# Fitting a minibinder to a sheet edge and groove of FabZ

The site considered here on FabZ, the 3-hydroxyacyl-(acyl-carrier-protein) dehydratase, poses a mixed chemical problem. A strand edge offers backbone groups that need hydrogen-bond partners, while aromatic and aliphatic side chains beside it form a greasy groove. An 82-residue minibinder has to accommodate both at once. All structures and binding effects described here are computed, and none is measured.

Target sequence: MNRDEIMEILPHRGNMLLLDSAFLDPDGTAHGTYLARGDEWFFDGHFPGNPVMPGVVQCEIIAQASCTLFANELAGRTAYYAGIDKVRFRKMVRPGDRLEVKAKELRRKLNVVVVQGEARVNGDVCASGEFSFILA

Starting binder: HRDYYIKLKGEILDKDTGKMVMSLHLNLPNGEFEAFIAADKKGATLRIDDGEKVTVEEFDTFDAAFVRMFKAAVRAEMRAFQ

The two are predicted to dock like this:
Amino acid sequence: MNRDEIMEILPHRGNMLLLDSAFLDPDGTAHGTYLARGDEWFFDGHFPGNPVMPGVVQCEIIAQASCTLFANELAGRTAYYAGIDKVRFRKMVRPGDRLEVKAKELRRKLNVVVVQGEARVNGDVCASGEFSFILA
Amino acid sequence: HRDYYIKLKGEILDKDTGKMVMSLHLNLPNGEFEAFIAADKKGATLRIDDGEKVTVEEFDTFDAAFVRMFKAAVRAEMRAFQ
């Protein structure tokens, strides 16, 4: 899916749409990509020489990619965060990096879905942990 | 191994009235950032405690409050890691 197709699933627009591409593989793993250009509002020129992508932005990219797991269930509903837990950050994400995210359903109970999410650059883990969502 | 972590908790309290709450906690090298949204079908409030002062803002929707919370959290991380 490209950005136009993603916008049919997600309400995010403009600088809050943080996915360049997304797809669901046959194993049920959601994949997403985002190229960190360096001119984004969250890199604001106050970082001298070494801007880094904030962890909350990495979490949001994972969350937006996770919505492809429930795209068919979202007709007439919305996905809300229920939790971010056990999310750890390792390698920093910098301008020029292509962030590659994966999200896989671990379990669900009623309308709450728990997902294992991770973000990588060049195969190196930048963020990983559990995310949960309420489908309402 | 770092103290840096992010916690978020969200809950729908009542589907008929649209009541919902969400909290965001950032544990940062320079302190803590905490935010709380309470929303219903009529609107939303956002409380932010950045360790120095507490602010409260009102919004027409949960989504508007969430966007403001998200951007505030981003700015808090930028200050902590500059």

At the outset, the binder's first strand pairs with the target backbone at A82 and I84. Its second strand helps cover target Y80 and Y81, and its helix runs past target W41, F42 and V56. Each variant is made from, and compared with, the best design so far, called the incumbent.

## R2F + M20T

Binding after R2F + M20T is predicted to be weaker. In the binder's N-terminal loop, R2 only grazes target R88, whereas phenylalanine settles against target F89 and M92. On the second strand, however, the short threonine gives up the contact that M20 makes with target Y80. That loss may outweigh the new aromatic packing, though the two effects cannot be separated. Neither change is kept.

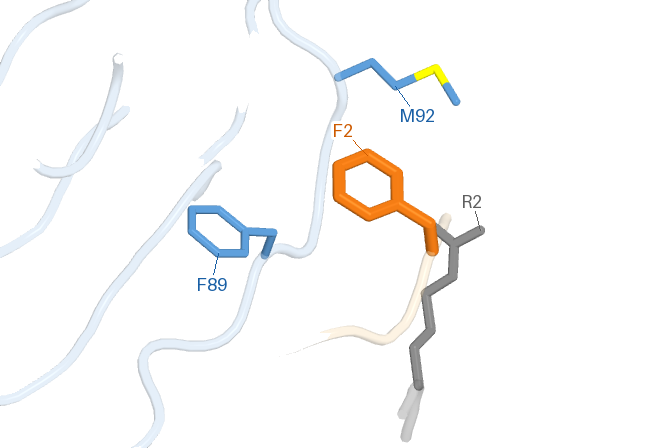
R2F beside target F89 and M92, with the old binder laid onto the new pose; the old side chain is gray, the new one orange and the target's residues blue. These views use one predicted model apiece and draw its polar contacts as dashes; some don't hold up in repeat predictions, and the text doesn't count them.

## K9R + V67A

K9R + V67A seems to enhance the predicted affinity. Position 9, on the binder's first strand, just brushes target A82 and G83 as either lysine or arginine. In the helix, trimming V67 to alanine removes its packing against target M16. Alanine generally suits a helix better than valine, but the contacts do not explain the gain. Both changes enter the incumbent.

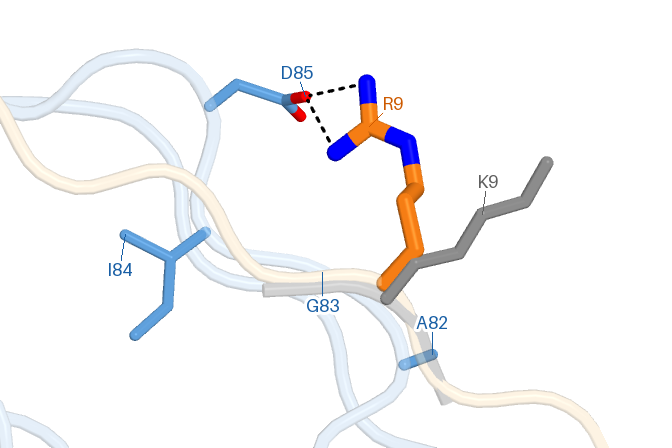
K9R near target A82, G83, I84 and D85.

## I6F

According to the structural model, I6F greatly decreases binding to the target. On the first strand, I6 nestles against target G55, V56 and F89, whereas phenylalanine lies against C59 and I84 instead. Binder Y4 also loses its hydrogen bond to the target G55 backbone, and binder A73 leaves target V56. The rigid ring probably fits this recess poorly and displaces its neighbors, so isoleucine stays.

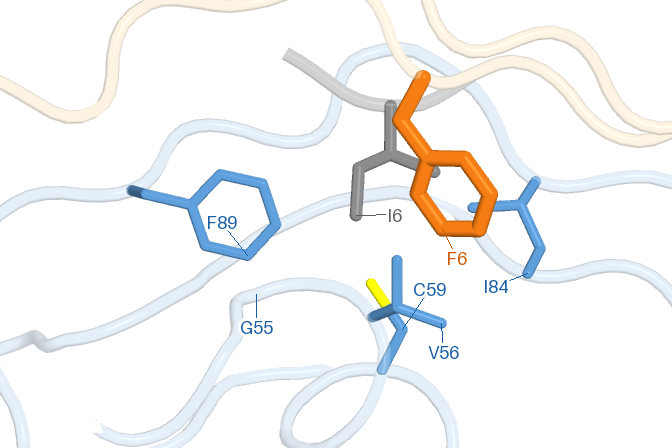
I6F among target G55, V56, C59, I84 and F89.

## Q82N

Under Q82N, the computed affinity hardly moves. The binder's C-terminal glutamine has no persistent contact in this incumbent, while asparagine rests on target F47 and P51 and hydrogen-bonds to the V52 backbone. Contacts at a mobile chain end may repay little more than the cost of ordering it. The change is not adopted.

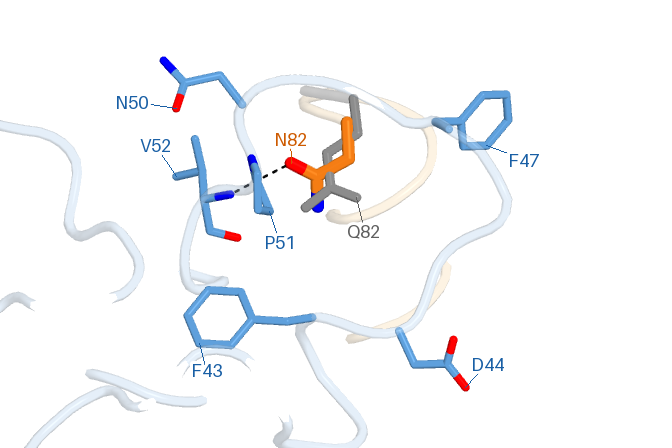
Q82N near target F43, D44, F47, N50, P51 and V52.

## V74Y

Binding-wise, the V74Y variant is predicted to be severely impaired. V74 projects from the binder's helix onto target W41 and F42, a compact hydrophobe against an aromatic wall. With tyrosine there is no reliable pose from which to read new contacts. The likeliest explanation is that the ring needs more room than the seated helix allows. Valine remains.

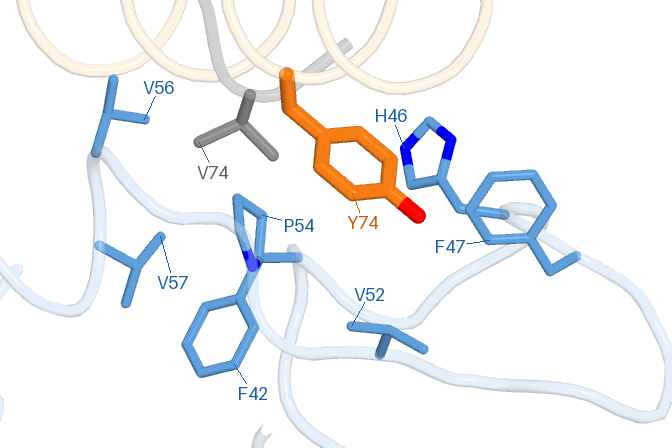
V74Y with target F42, H46, F47, V52, P54, V56 and V57.

## M78N

Computationally, the binder carrying M78N binds more favorably than the incumbent. Near the end of the helix, methionine leans on target D44, whereas asparagine hydrogen-bonds to the backbone of target F42. A short amide plausibly suits the exposed backbone here. Elsewhere, binder Y4 gains backbone pairing with target F89 and packing on M92, and binder K7 meets target K86, so the benefit may not be wholly local. M78N is carried forward.

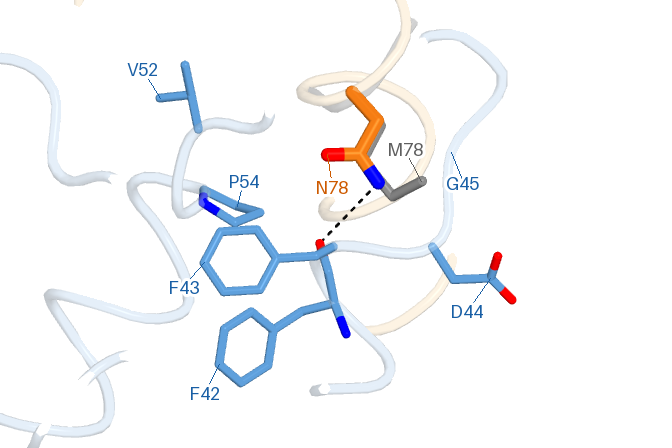
M78N alongside target F42, F43, D44, G45, V52 and P54.

## G10L + F81I

Binding after G10L + F81I is expected to be much weaker. On the first strand, leucine preserves the backbone hydrogen bond that G10 makes with target A82 and adds packing on Y80 and A82. At the helix end, isoleucine loses the contact of F81 with target M92, and binder Y4 loses both that residue and its pairing with target F89. Crowding at the sheet edge or lost support for the N-terminal loop could each be responsible. Both changes are dropped.

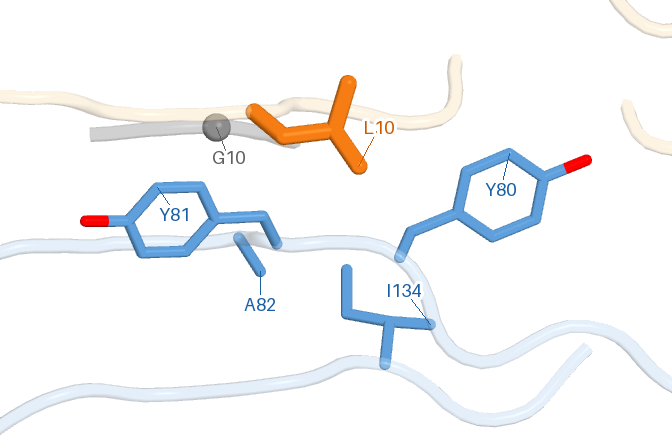
G10L beside target Y80, Y81, A82 and I134.

## G10V + V74D

G10V + V74D seems to diminish the predicted affinity sharply, and the complex no longer has a well-defined arrangement. Valine puts a branched side chain where the binder's glycine pairs with target A82. Aspartate puts a carboxylate where binder V74 touches target W41, F42 and P54, and burying that charge should be costly. Either could suffice, and the incumbent stands.

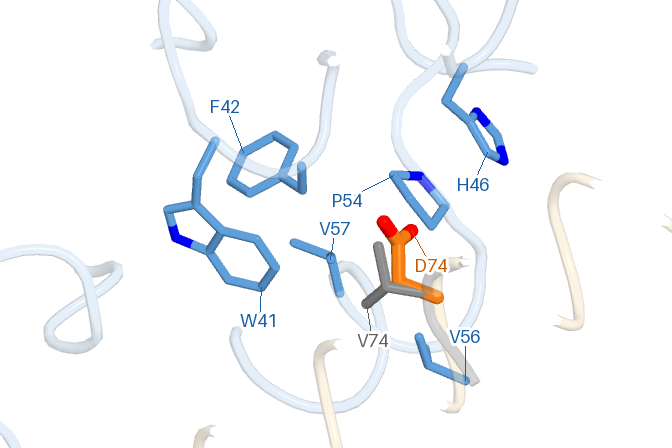
V74D among target W41, F42, H46, P54, V56 and V57.

## D63N + E77K

According to the structural model, D63N + E77K markedly decreases binding, leaving no trustworthy pose. Both positions lie in the binder's helix. D63 only skims target Y80, but E77 sits against target P54 and G55 and hydrogen-bonds to the backbone of G55 and V56. Those target residues begin a helix, where free amide groups welcome a carboxylate. Lysine cannot accept their hydrogen bonds, making it the stronger suspect. Neither change is retained.

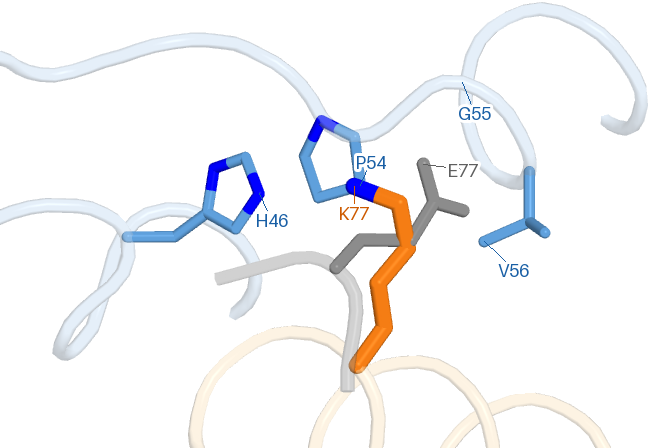
E77K facing target H46, P54, G55 and V56.

## R79E + F81R

Under R79E + F81R, the predicted affinity moves downward. Position 79 of the binder's helix stays clear of the target with either charge. Arginine at 81 trades phenylalanine's contact with target M92 for one with V52, and binder Y4 again loses its F89 pairing and M92 packing. The recurrence suggests that F81 helps hold this corner together, although neither substitution is tested alone. The incumbent is unchanged.

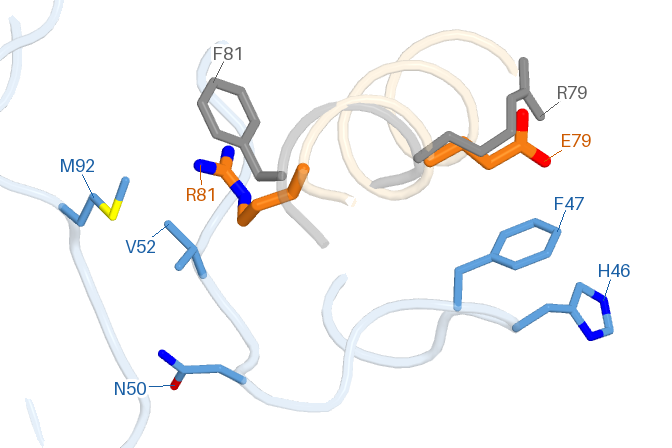
F81R and R79E with target H46, F47, N50, V52 and M92.

## G10D + E11L

Binding-wise, the G10D + E11L variant is computed to be badly impaired. Aspartate forfeits the backbone hydrogen bond between binder G10 and target A82, while position 11 makes only glancing contact with target I134 before and after. The strand appears to shift: binder R2 replaces Y4 as the backbone partner of target F89, and binder I6 loses its pairing with target K86. A side chain at 10 may simply be hard to accommodate, which would fit all three substitutions there. Both changes are discarded.

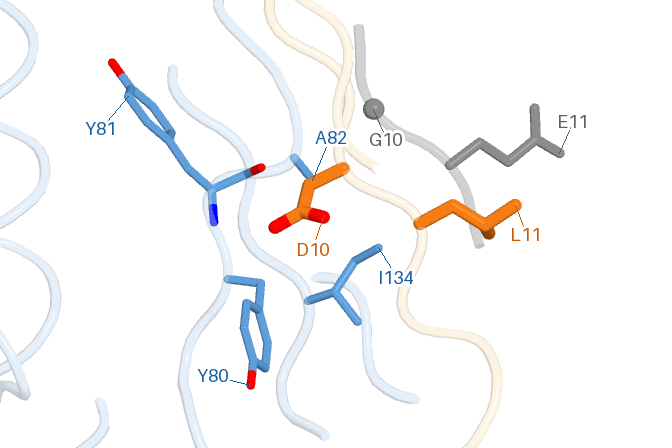
G10D and E11L near target Y80, Y81, A82 and I134.

## Y4M + K71E

Computationally, the binder carrying Y4M + K71E compares favorably with the incumbent. In the N-terminal loop, methionine keeps tyrosine's packing on target F89 but surrenders its M92 contact and its hydrogen bonds to G55 and F89. Helix position 71 rests on target W41 as either lysine or glutamate. Meanwhile, binder K7 forms a salt bridge with target D85 and binder V74 reaches target V56, although binder Y5 and I6 lose contacts around target K86 and R88. The interface may be settling into a better fit, but neither change can claim the credit alone. Both join the incumbent.

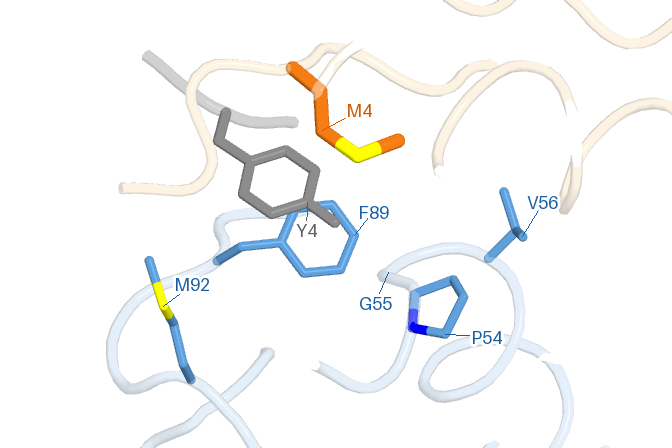
Y4M with target P54, G55, V56, F89 and M92.

## V74I + Q82L

Binding after V74I + Q82L is modelled as weaker. Isoleucine retains the contacts of binder V74 with target W41, F42, P54 and V56, and adds V57. At the C-terminus, leucine abandons the contact Q82 now makes with target F47 and merely approaches G45 and H46. An extra carbon may overfill the space at 74, as tyrosine presumably does, but the terminal change could also contribute. Neither is kept.

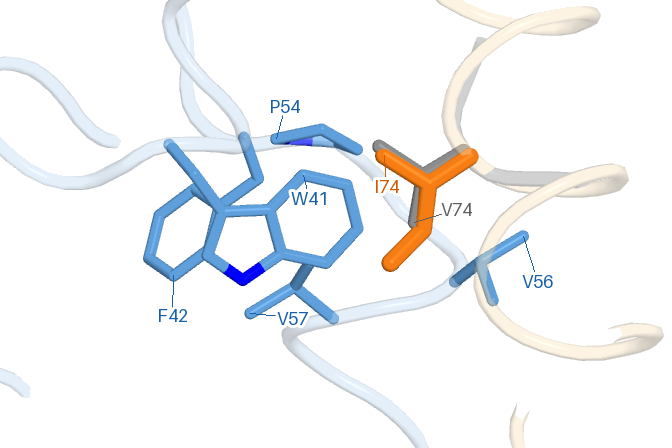
V74I against target W41, F42, P54, V56 and V57.

## M4Y + F70L

M4Y + F70L seems to reduce the predicted affinity drastically. Restoring the binder's tyrosine recovers the hydrogen bonds to target G55 and F89, while the salt bridge from binder K7 to target D85 disappears. In the helix, F70 spans target M16, W41, V56, V57 and E60, but leucine reaches only W41 and V56. Since earlier incumbents tolerate Y4, an underfilled pocket at 70 probably accounts for much of the drop. M4 and F70 stay.

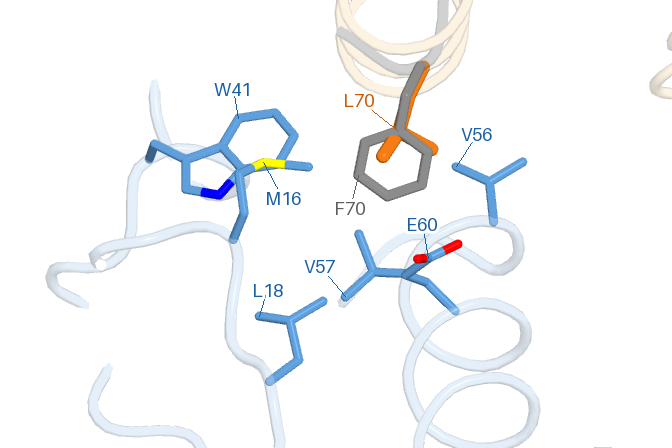
F70L amid target M16, L18, W41, V56, V57 and E60.

## A73K + E77M

According to the structural model, A73K + E77M strongly decreases binding, and no dependable pose emerges. Binder A73 lies just at the fringe of target V56, where a long, charged lysine may not fit. Methionine at 77 has no carboxylate to receive hydrogen bonds from the target G55 and V56 backbone. This echoes the E77K variant, though both carry a second change. The incumbent holds.

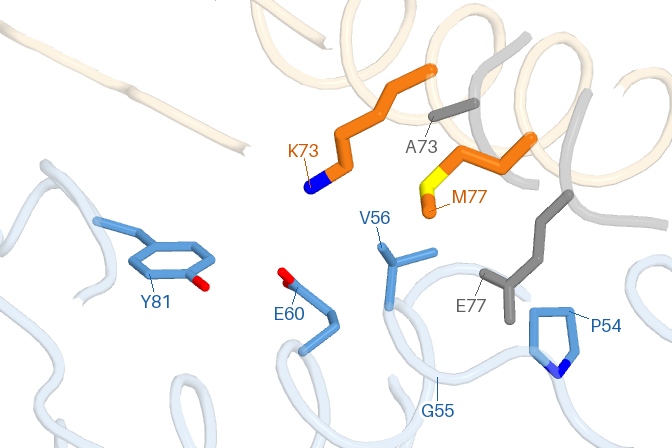
E77M and A73K near target P54, G55, V56, E60 and Y81.

## L8N

Under L8N, the computed affinity falls steeply. On the first strand, L8 covers target Y81, G83 and I84 and pairs with the I84 backbone. Asparagine touches only G83, and the backbone hydrogen bond moves to that residue. Binder I6 also leaves target C59 and V87, and the K7 salt bridge breaks. A polar amide apparently cannot replace leucine on this greasy patch or keep the strand in place. Leucine is retained.

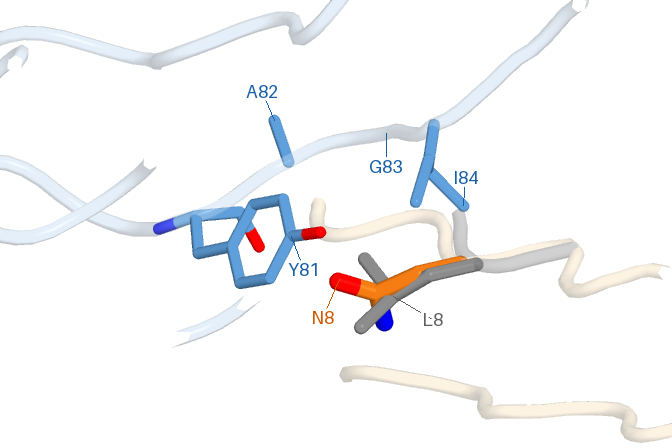
L8N beside target Y81, A82, G83 and I84.

## F70Y + N78I

Binding-wise, the F70Y + N78I variant is predicted to be essentially unchanged. Tyrosine keeps the contacts of binder F70 with target M16, W41, V56 and E60, losing V57. Isoleucine exchanges the hydrogen bonds from binder N78 to the target F42 and D44 backbone, and its H46 contact, for packing on F42 and P54. Both may be tolerated, or a gain may mask a loss. Neither is adopted.

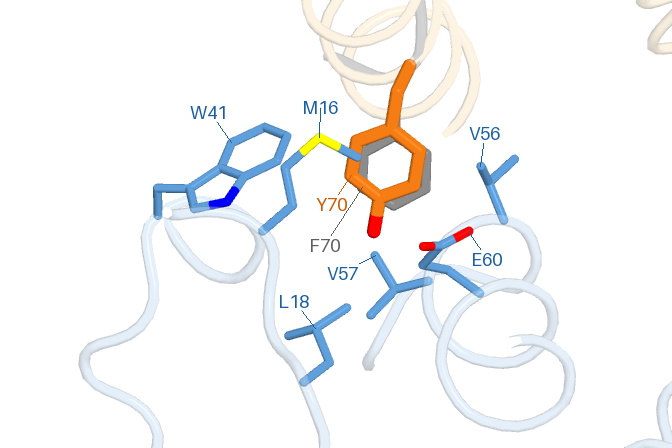
F70Y with target M16, L18, W41, V56, V57 and E60.

## What FabZ asks of a binder

The best design overall carries Y4M + K9R + V67A + K71E + M78N and is predicted to bind far better than the starting design, with a confidently modelled interface.

Final binder: HRDMYIKLRGEILDKDTGKMVMSLHLNLPNGEFEAFIAADKKGATLRIDDGEKVTVEEFDTFDAAFARMFEAAVRAENRAFQ

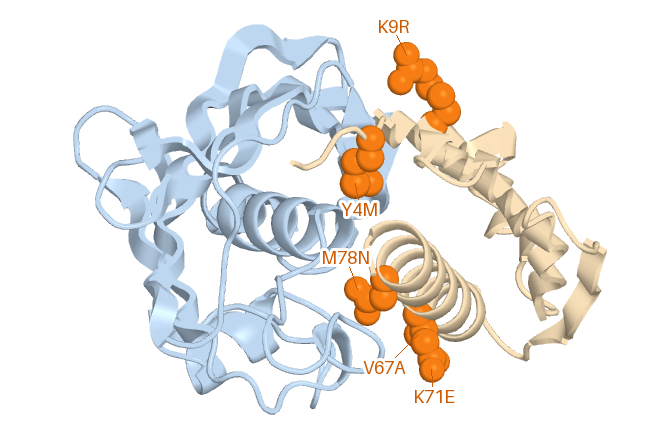
The whole final complex, with the target pale blue, the binder pale orange and the side chains that differ from the start as orange spheres.

Along the sheet edge, the predictions favor backbone pairing from binder positions 8 and 10 to target I84 and A82. They prefer isoleucine at 6, leucine at 8 and, on evidence from paired changes only, glycine at 10. Binder M4 on target F89 and the salt bridge from binder K7 to target D85 extend this surface, while binder M20, M22, F62 and F66 cover target Y80 and Y81.

On the binder's helix, they favor an aromatic ring at 70, a compact valine at 74 against target W41 and F42, and glutamate at 77 facing the target G55 and V56 backbone. Asparagine at 78 improves on methionine, though isoleucine appears acceptable alongside Y70, and phenylalanine is preferred at 81.

The predictions argue against large rings at 6 or 74, polar groups on the greasy patches, shrinking F70 and removing the carboxylate at 77. Added contacts alone do not promise better predicted binding; the side chains that fare best seem to fit their space while leaving the backbone hydrogen bonds at the heart of the interface intact.